# Reading a minibinder interface on an Aureispira polyketide cyclase family protein

The surface our binder covers combines an exposed strand, a greasy patch between a hairpin and a helix, and a pocket lined with aromatic and aliphatic side chains. It belongs to a polyketide cyclase / dehydrase and lipid transport protein from an unclassified Aureispira, possibly just one domain of it.

Target: MKKKITRTTGYKLSIEVEQQALEAFNFFCDLDNHVHLHPLLTKVTEVDSFYNDKGKEVTVFEIEERVKILGLISMPNKYIAHRILQKEQNTCVFEVKSFPNICLSSSYTFLENGGNKTEIQEHVKIQAPLGLSNFVTKTAKNAHHTLLEQLKEYLEQETIEV

Starting binder, 77 residues: QNFEDWTWEQMASFAREFLRENGDNPDDYDYTYTYDDDDDDPAAAPSDDDDFDFDVEELSRDDLLAFLQAIARAAAL

This is the structural model for those sequences.
């Protein structure tokens, strides 16, 4: 393939949870918590950490997930993700590169919404080859929608029971 | 799944089904479509990105294999 013809897409999701913003942020930033909430994620392993040129804390993860194709075939995928924390803005960024020329960047911001409520805003940018862009984007958006719904259910269940 | 063991017809059959099931549905995202070409060559881009999608029947085995292997590389973190 001579030409790297890629397509860039983006989407936004938001959800309101009945939880303190700092509590929700700290829980979300621990990527081990995603394994039980994210529908595709099967394993997360921290493999490095450092501070980047802007002084932000970066953690490097090896990610394993399984993608279901055509309803019948479940395929493993393994890749590296960077988590970049912007603590002053209650923002957690994930940057992922997967072969070939698939890039996903997601930003989750946790905003106090009065009382014991937090609005979680996600912005996603995806770059992928033509022919794959719709699949990659649909797969990510559906998984993130489920992740946010599961996060809400978990965080609000803990609040209610105590 | 090891796609390398498949015949061209097996690969093509899978790719046709994949594209049929996962074809264009813009309802799943807000769209800002850009791809990086060298400098603005403005009206030259024949901008039907769906129409530019490769025809499975015209792909070589190597290109079809690369496409199938790339499907497994969808990252959804």
């Amino acid at each position: 393939m001579k030409k790297k013809i890629t397509r860039t897409t983006g989407y936004k999701l938001s959800i309101e949870v009945e939880q303190q913003a700092l509590e929700a942020f700290n829980f979300f930033c621990d990527l081990d918590n995603h394994v039980h909430l994210h529908p595709l994620l099967t394993k997360v392993t921290e493999v490095d950490s450092f501070y980047n040129d802007k002084g932000k804390e970066v953690t490097v993860f090896e990610i394993e997930e399984r993608v279901k194709i055509l309803g019948l075939i479940s395929m493993p995928n393994k890749y590296i993700a960077h988590r970049i924390l912007q603590k002053e803005q209650n923002t957690c960024v994930f940057e992922v590169k997967s072969f070939p020329n698939i890039c996903l960047s997601s930003s989750y911001t946790f905003l106090e919404n009065g009382g014991n409520k937090t609005e979680i805003q996600e912005h996603v940018k995806i770059q992928a080859p033509l022919g794959l862009s719709n699949f990659v984007t649909k797969t990510a958006k559906n998984a993130h929608h489920t992740l946010l719904e599961q996060l809400k259910e978990y965080l609000e269940q803990e609040t209610i029971e105590v | 799944q090891n796609f390398e063991d498949w015949t061209w017809e097996q690969m093509a059959s899978f790719a046709r089904e994949f594209l049929r099931e996962n074809g264009d549905n813009p309802d799943d995202y807000d769209y800002t479509y850009t791809y990086d070409d060298d400098d603005d060559d403005p009206a030259a881009a024949p901008s039907d990105d769906d129409d530019f999608d490769f025809d499975v029947e015209e792909l070589s085995r190597d290109d079809l294999l690369a496409f199938l292997q790339a499907i497994a590389r969808a990252a959804a973190l």

The binder's two helices cover target I69, L70, L132 and F135, its strand meets target G10, and its tail reaches the pocket around target Y79. All structures and binding effects here are computed, with nothing measured. Each variant is built from and compared with the reference, the best design so far. Substitutions always refer to the binder.

## Y31->W

Problem: Does a larger ring suit the binder's strand?

Solution: Y31->W is predicted to impair binding. The tyrosine lies against target R7 and T9, but the variant cannot be placed reliably, so the cause is unclear. The starting design remains the reference.

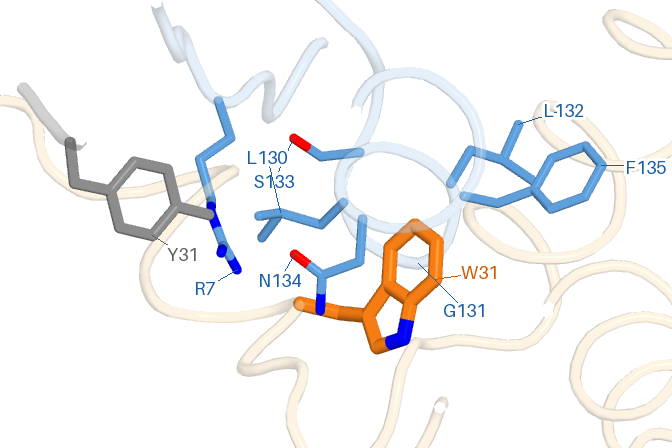
Y31->W, laid onto the earlier pose near target R7 and F135, with the old side chain gray, the new one orange and target residues blue. The close-ups each come from a single predicted structure, whose polar contacts are dashed; a bond that most other predictions lack is treated as absent in the text.

## E21->D, N25->G, D36->E, A74->V

Problem: What do these changes across helix, strand and loops do?

Solution: They are predicted to be deleterious and are dropped. In the reference, E21 touches target L70, while A74 hydrogen-bonds through its backbone to target N77 and sits against F135. Valine might crowd that spot, but no dependable pose emerges to confirm it.

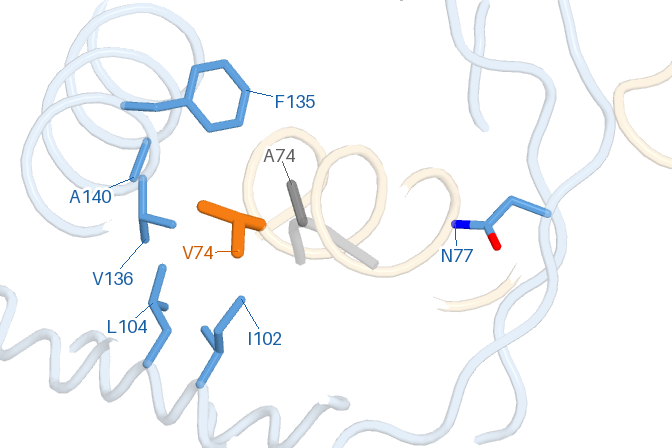
A74->V among target N77, L104 and F135.

## E21->Y, F54->V, Q69->R, A76->S

Problem: How does this set, including a hydroxyl in the tail, fare?

Solution: It is predicted to improve binding and becomes the reference. S76 keeps alanine's backbone hydrogen bonds to target H38, E65 and H144, and adds a side-chain bond to E65 and contact with A140. Y21 offers target L70 a greasier partner, V54 meets L130 instead of G131, and R69 makes no steady contact. The hydroxyl plausibly helps, though it is not tested alone.

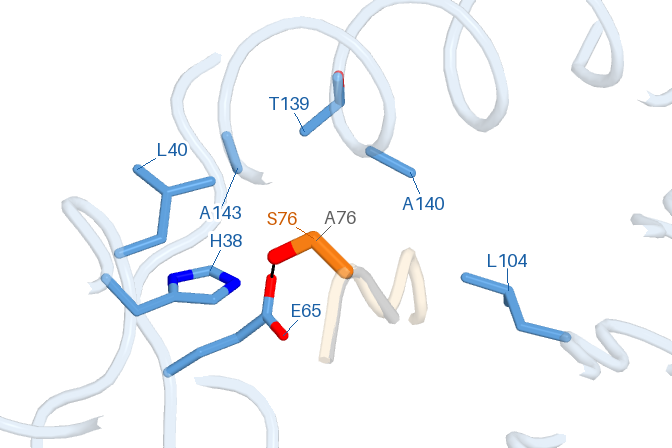
A76->S beside target H38, E65 and A140.

## F3->L, D28->E, D37->E, A66->S

Problem: Are these chemically conservative swaps tolerated?

Solution: The combination is predicted to be strongly deleterious and is discarded. In the reference, F3 rests on target M75 and D37 forms a salt bridge with target K3. Without a credible pose for the variant, no single substitution can be blamed.

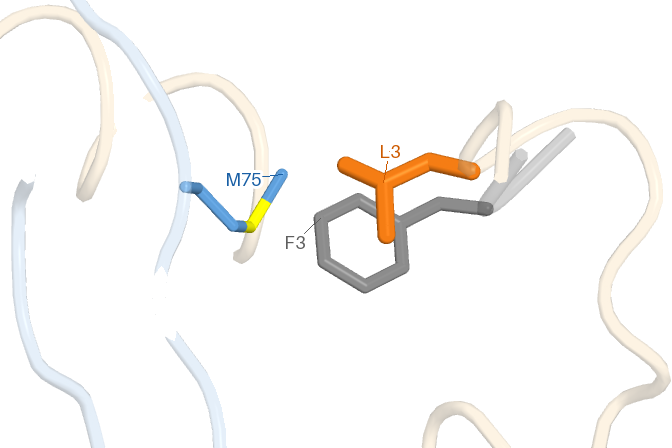
F3->L, laid onto the earlier pose beside target M75.

## T34->V

Problem: Does this strand position need its hydroxyl?

Solution: Removing it is predicted to impair binding, so T34 stays. Threonine hydrogen-bonds to target T8, whereas the similarly shaped valine holds no steady contact. The missing bond is a likely cause, though Y31 also loses touch with target T9.

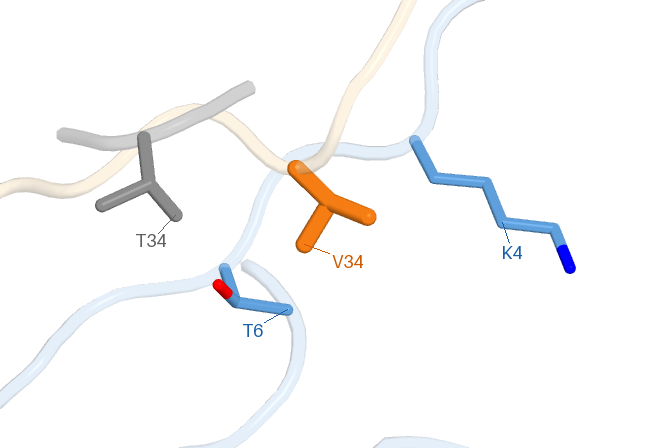
T34->V near target K4 and T6, with the old binder laid onto the new pose.

## Y31->W, A75->P

Problem: What happens when tryptophan comes with a proline in the tail?

Solution: The pair is predicted to be beneficial, giving a new reference. A75 touches only target Y79, but the proline ring also reaches V96, S98, I102 and L104. The pose shifts, and W31 gives up tyrosine's contacts with target R7 and T9. Since Y31->W alone fared worse earlier, proline filling the mostly nonpolar pocket is the likelier source of the gain.

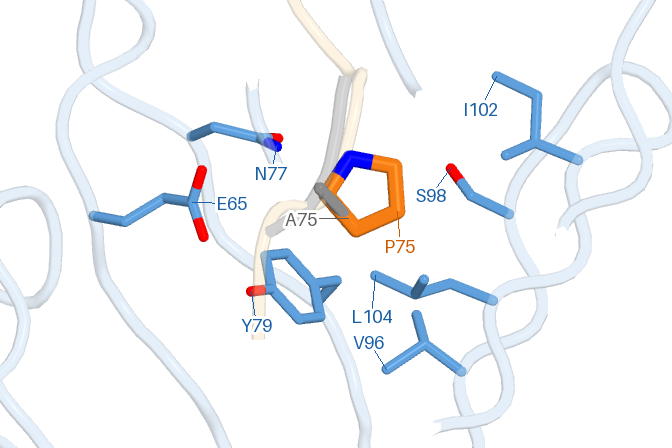
A75->P among target Y79, V96, I102 and L104.

## P26->G, T32->V, A72->G, R73->N

Problem: What follows from these changes, mostly to smaller side chains?

Solution: Binding is predicted to improve, and all four are carried forward. N73 keeps arginine's backbone bonds to target N77 and S98 and adds one to the backbone of F99. V32 gains contact with target T9, while G72 only grazes M75. The pose shifts, bringing binder Y21, N22 and D28 against target K138, so the credit cannot be divided.

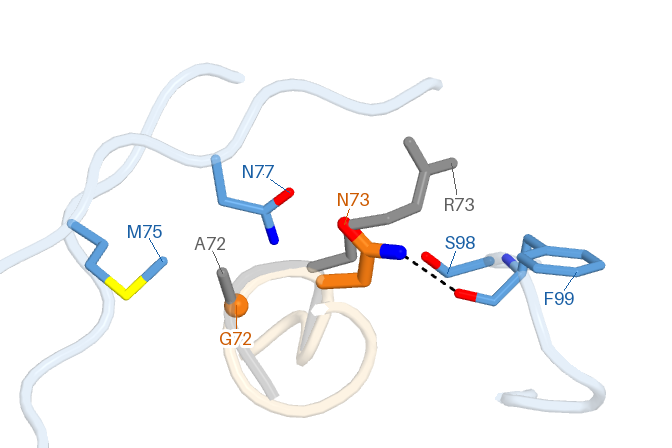
R73->N and A72->G near target M75, N77, S98 and F99.

## D63->N, L77->M

Problem: Can the pocket take methionine while the second helix loses a charge?

Solution: This variant is predicted to be neutral and is not adopted. M77 keeps target L31, I63, Y79 and F94, trading L41 and V96 for A81. The pocket seems to accept either long hydrophobic side chain. Position 63 merely brushes the target either way.

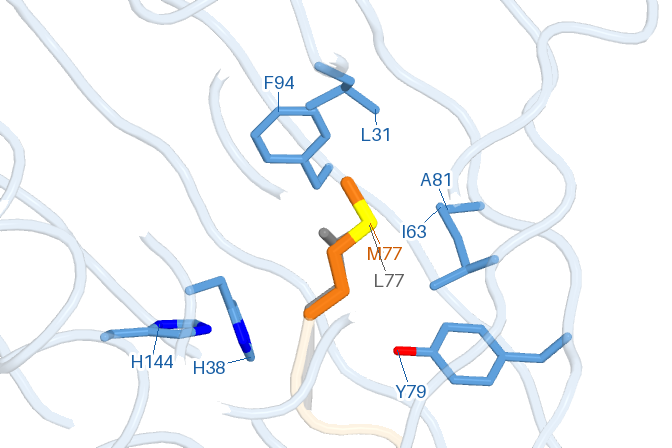
L77->M among target L31, I63, Y79 and F94.

## V32->E, I71->A, N73->L, P75->Q

Problem: What if polarity is rearranged at these contact positions?

Solution: The changes are predicted to impair binding severely and are rejected. No trustworthy pose results. Possible costs include shrinking I71, which covers target I69, L132 and F135, removing N73's bond to F99, and putting a polar glutamine where proline fills the pocket.

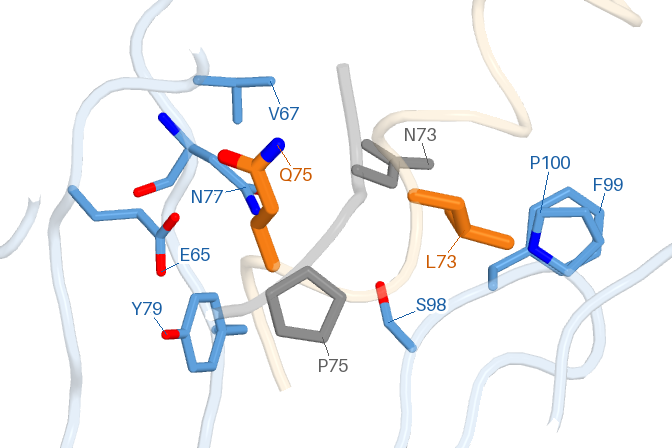
P75->Q and N73->L, laid onto the earlier pose near target N77, Y79 and F99.

## N22->Q

Problem: Does a longer amide work on the first helix?

Solution: The extension is predicted to be deleterious, and N22 stays. Q22 still touches target F135 but loses the hydrogen bond to K138, as does the backbone of binder Y21. Asparagine's shorter reach appears to fit better.

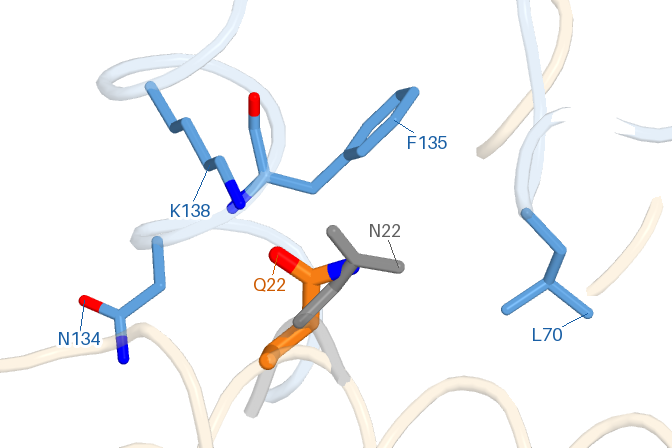
N22->Q beside target F135 and K138.

## Y33->E

Problem: Can an acid replace this ring on the strand?

Solution: Y33->E is predicted to leave binding about unchanged, so the reference stands. Both residues pair with target T8 backbone to backbone, which probably explains why the side chain matters little.

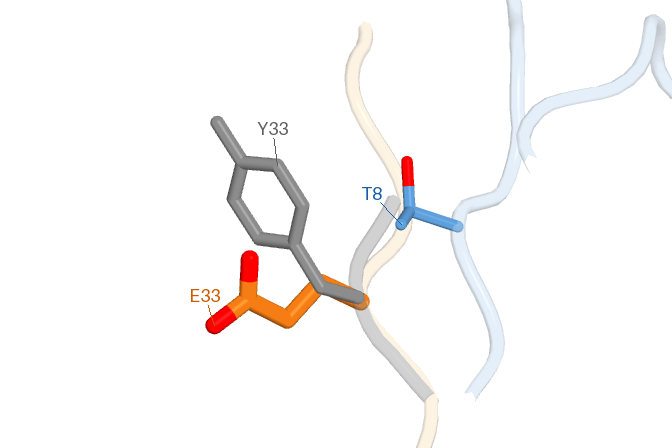
Y33->E beside target T8.

## F18->L, Y29->F, I71->A, P75->E

Problem: How do trimmed side chains and an acidic tail perform?

Solution: They are predicted to be highly deleterious, and none is kept. In a shifted pose, L18 and A71 both lose target I69 and L132, and F29 lacks tyrosine's bond to R7. E75 leaves proline's site for target H38, L40 and T139. Lost hydrophobic packing is a reasonable explanation.

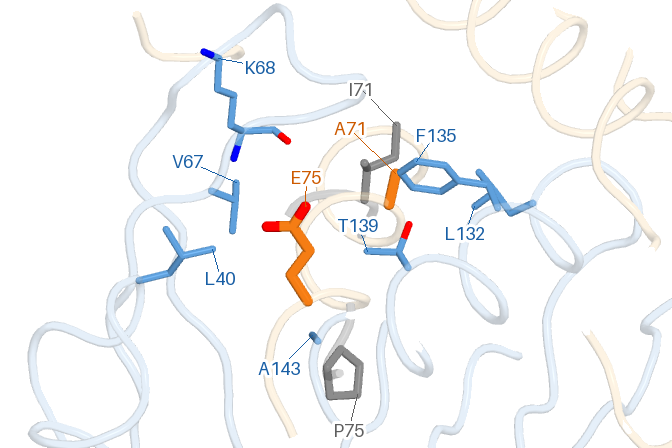
P75->E and I71->A near target L40, L132 and F135, with the old binder laid onto the new pose.

## D53->F

Problem: Does an aromatic ring in this loop make a difference?

Solution: It is predicted to be neutral, and D53 remains. Both side chains only skim target L130, so the ring apparently finds little to bury against.

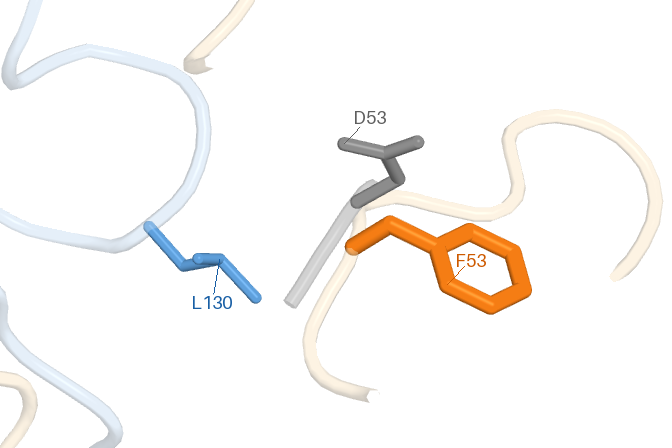
D53->F beside target L130.

## L19->H, D24->E

Problem: What do a more polar helix residue and a longer acid do?

Solution: Together they are predicted to impair binding and are set aside. L19 touches target G131 and D24 forms a salt bridge with R7. Neither replacement holds a steady contact in the shifted pose, suggesting that keeping the charge is not enough here.

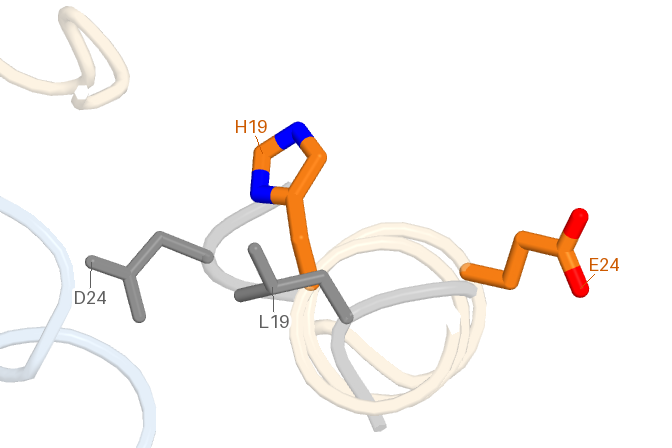
D24->E and L19->H, with the old binder laid onto the new pose and no target residue close enough to draw.

## G23->Q, V54->Q, D63->I, N73->L

Problem: How does this exchange of polar and nonpolar residues fare?

Solution: It is predicted to be strongly deleterious, leaving the reference unchanged. G23's backbone bonds to target N134, and V54 touches L130, but the variant has no reliable pose for comparison. N73->L again accompanies a large drop, though never on its own.

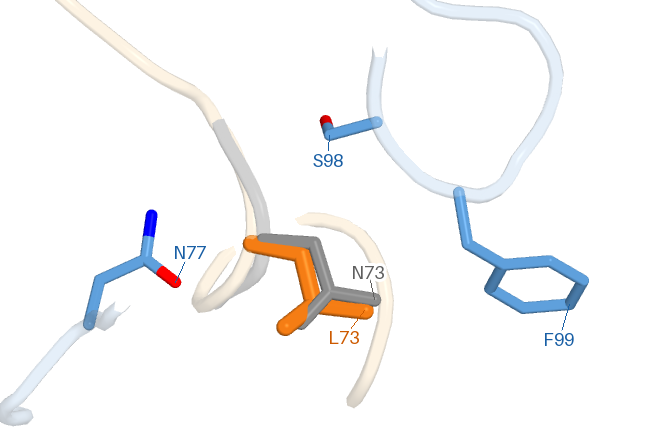
N73->L near target N77, S98 and F99.

## E17->F

Problem: Does target L70 prefer a greasier neighbor here?

Solution: E17->F is predicted to impair binding and is dropped. F17 touches L70 as glutamate does, but binder Y21 loses that contact, and N22 and D28 let go of target K138. The new ring may compete with Y21.

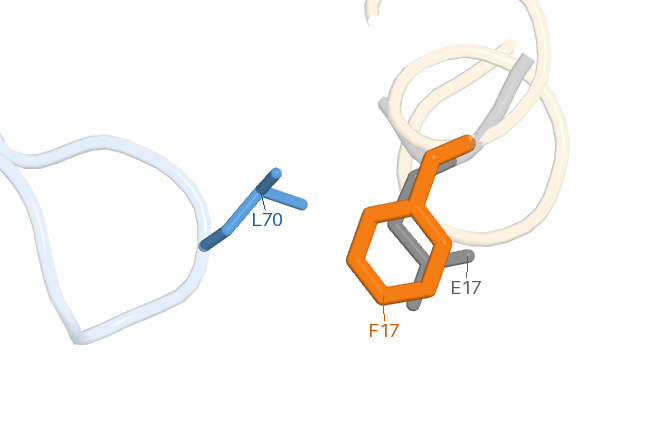
E17->F beside target L70.

## Q1->E, F14->K, N25->H, I71->A

Problem: What happens with new charges and a smaller residue 71?

Solution: The set is predicted to impair binding sharply and is discarded. F14 covers target I69, L70 and I73, whereas K14 meets only L72. E1 loses target I73 and M75, and A71 hardly reaches L132 and F135. The pose shifts, probably because the greasy patch is poorly covered.

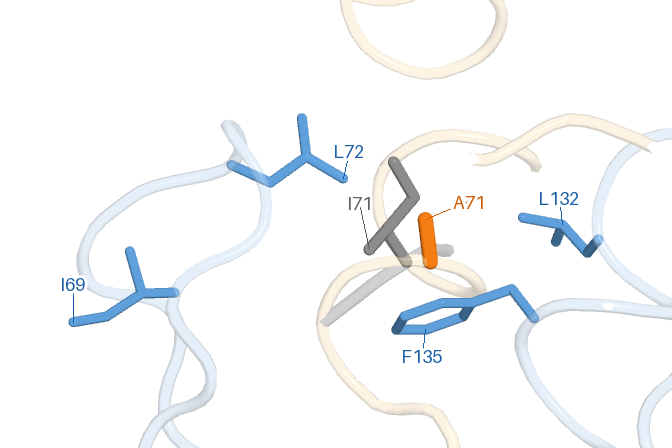
I71->A among target I69, L132 and F135.

## D28->L, D63->S, N73->D, L77->V

Problem: How does a shorter final residue fare alongside these charge changes?

Solution: The variant is predicted to be deleterious and is not kept. As the pose shifts, V77 loses target L31, V96 and the backbone bond to H144, though it gains one to S106. D73 retains only its bond to target N77, and L28 leaves K138. Any of these could contribute.

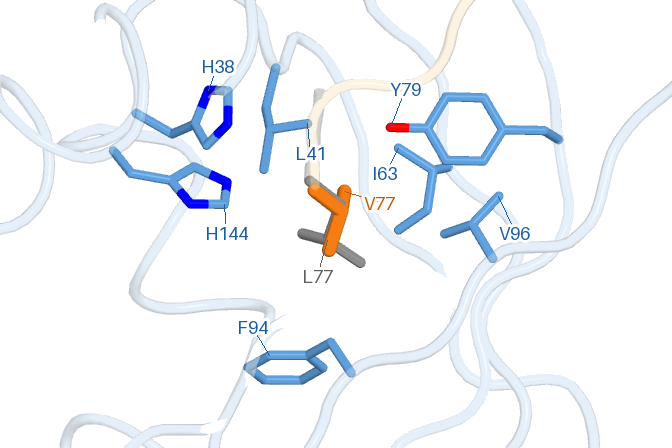
L77->V among target L41, I63, Y79 and F94.

## D37->E

Problem: Does a longer acid suit the end of the strand?

Solution: D37->E is predicted to be beneficial and becomes the reference. E37 keeps contact with target K4 and adds a backbone-to-backbone hydrogen bond with it, which may extend the strand pairing. Its earlier appearance in a much poorer variant involved other substitutions and a different reference.

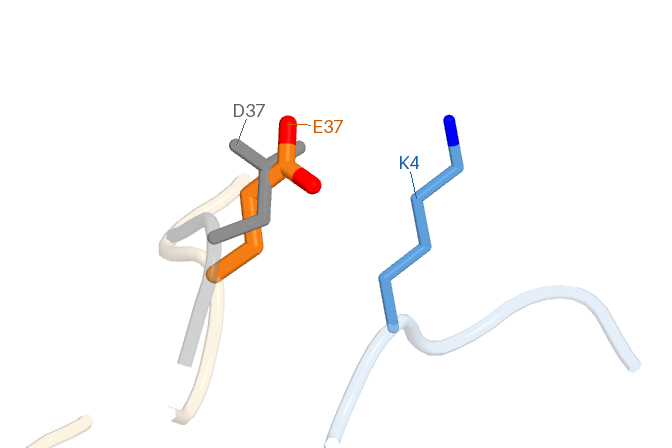
D37->E beside target K4.

## The resulting design

This last reference is the best overall, predicted to bind far better than the start, with a confidently modelled interface. It carries E21->Y, P26->G, Y31->W, T32->V, D37->E, F54->V, Q69->R, A72->G, R73->N, A75->P and A76->S.

Final binder: QNFEDWTWEQMASFAREFLRYNGDNGDDYDWVYTYDEDDDDPAAAPSDDDDFDVDVEELSRDDLLAFLRAIGNAPSL

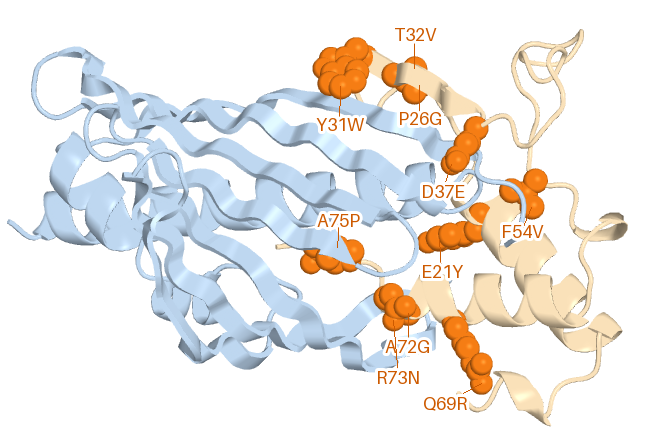
The final complex, with the target pale blue, the binder pale orange and side chains that differ from the start as orange spheres.

## What this target wants

The predictions favor a binder tail that fills the pocket around target Y79: proline at 75, a small hydroxyl at 76 for target E65, and leucine or methionine at 77. Asparagine at 73 suits the backbone of target F99.

They also favor large hydrophobic residues at binder 14, 18 and 71 over target I69, L70, I73, L132 and F135, with Y21 and N22 engaging K138 and D24 facing R7. The binder's strand pairs through its backbone with target K4, T6, T8 and G10, preferring threonine at 34 and glutamate at 37, while positions 33 and 53 appear tolerant.

The predictions argue against lengthening N22 or placing phenylalanine at 17. Shrinking I71, charging position 14, putting polar residues at 75 and placing leucine at 73 also look risky, although each appears only alongside other substitutions.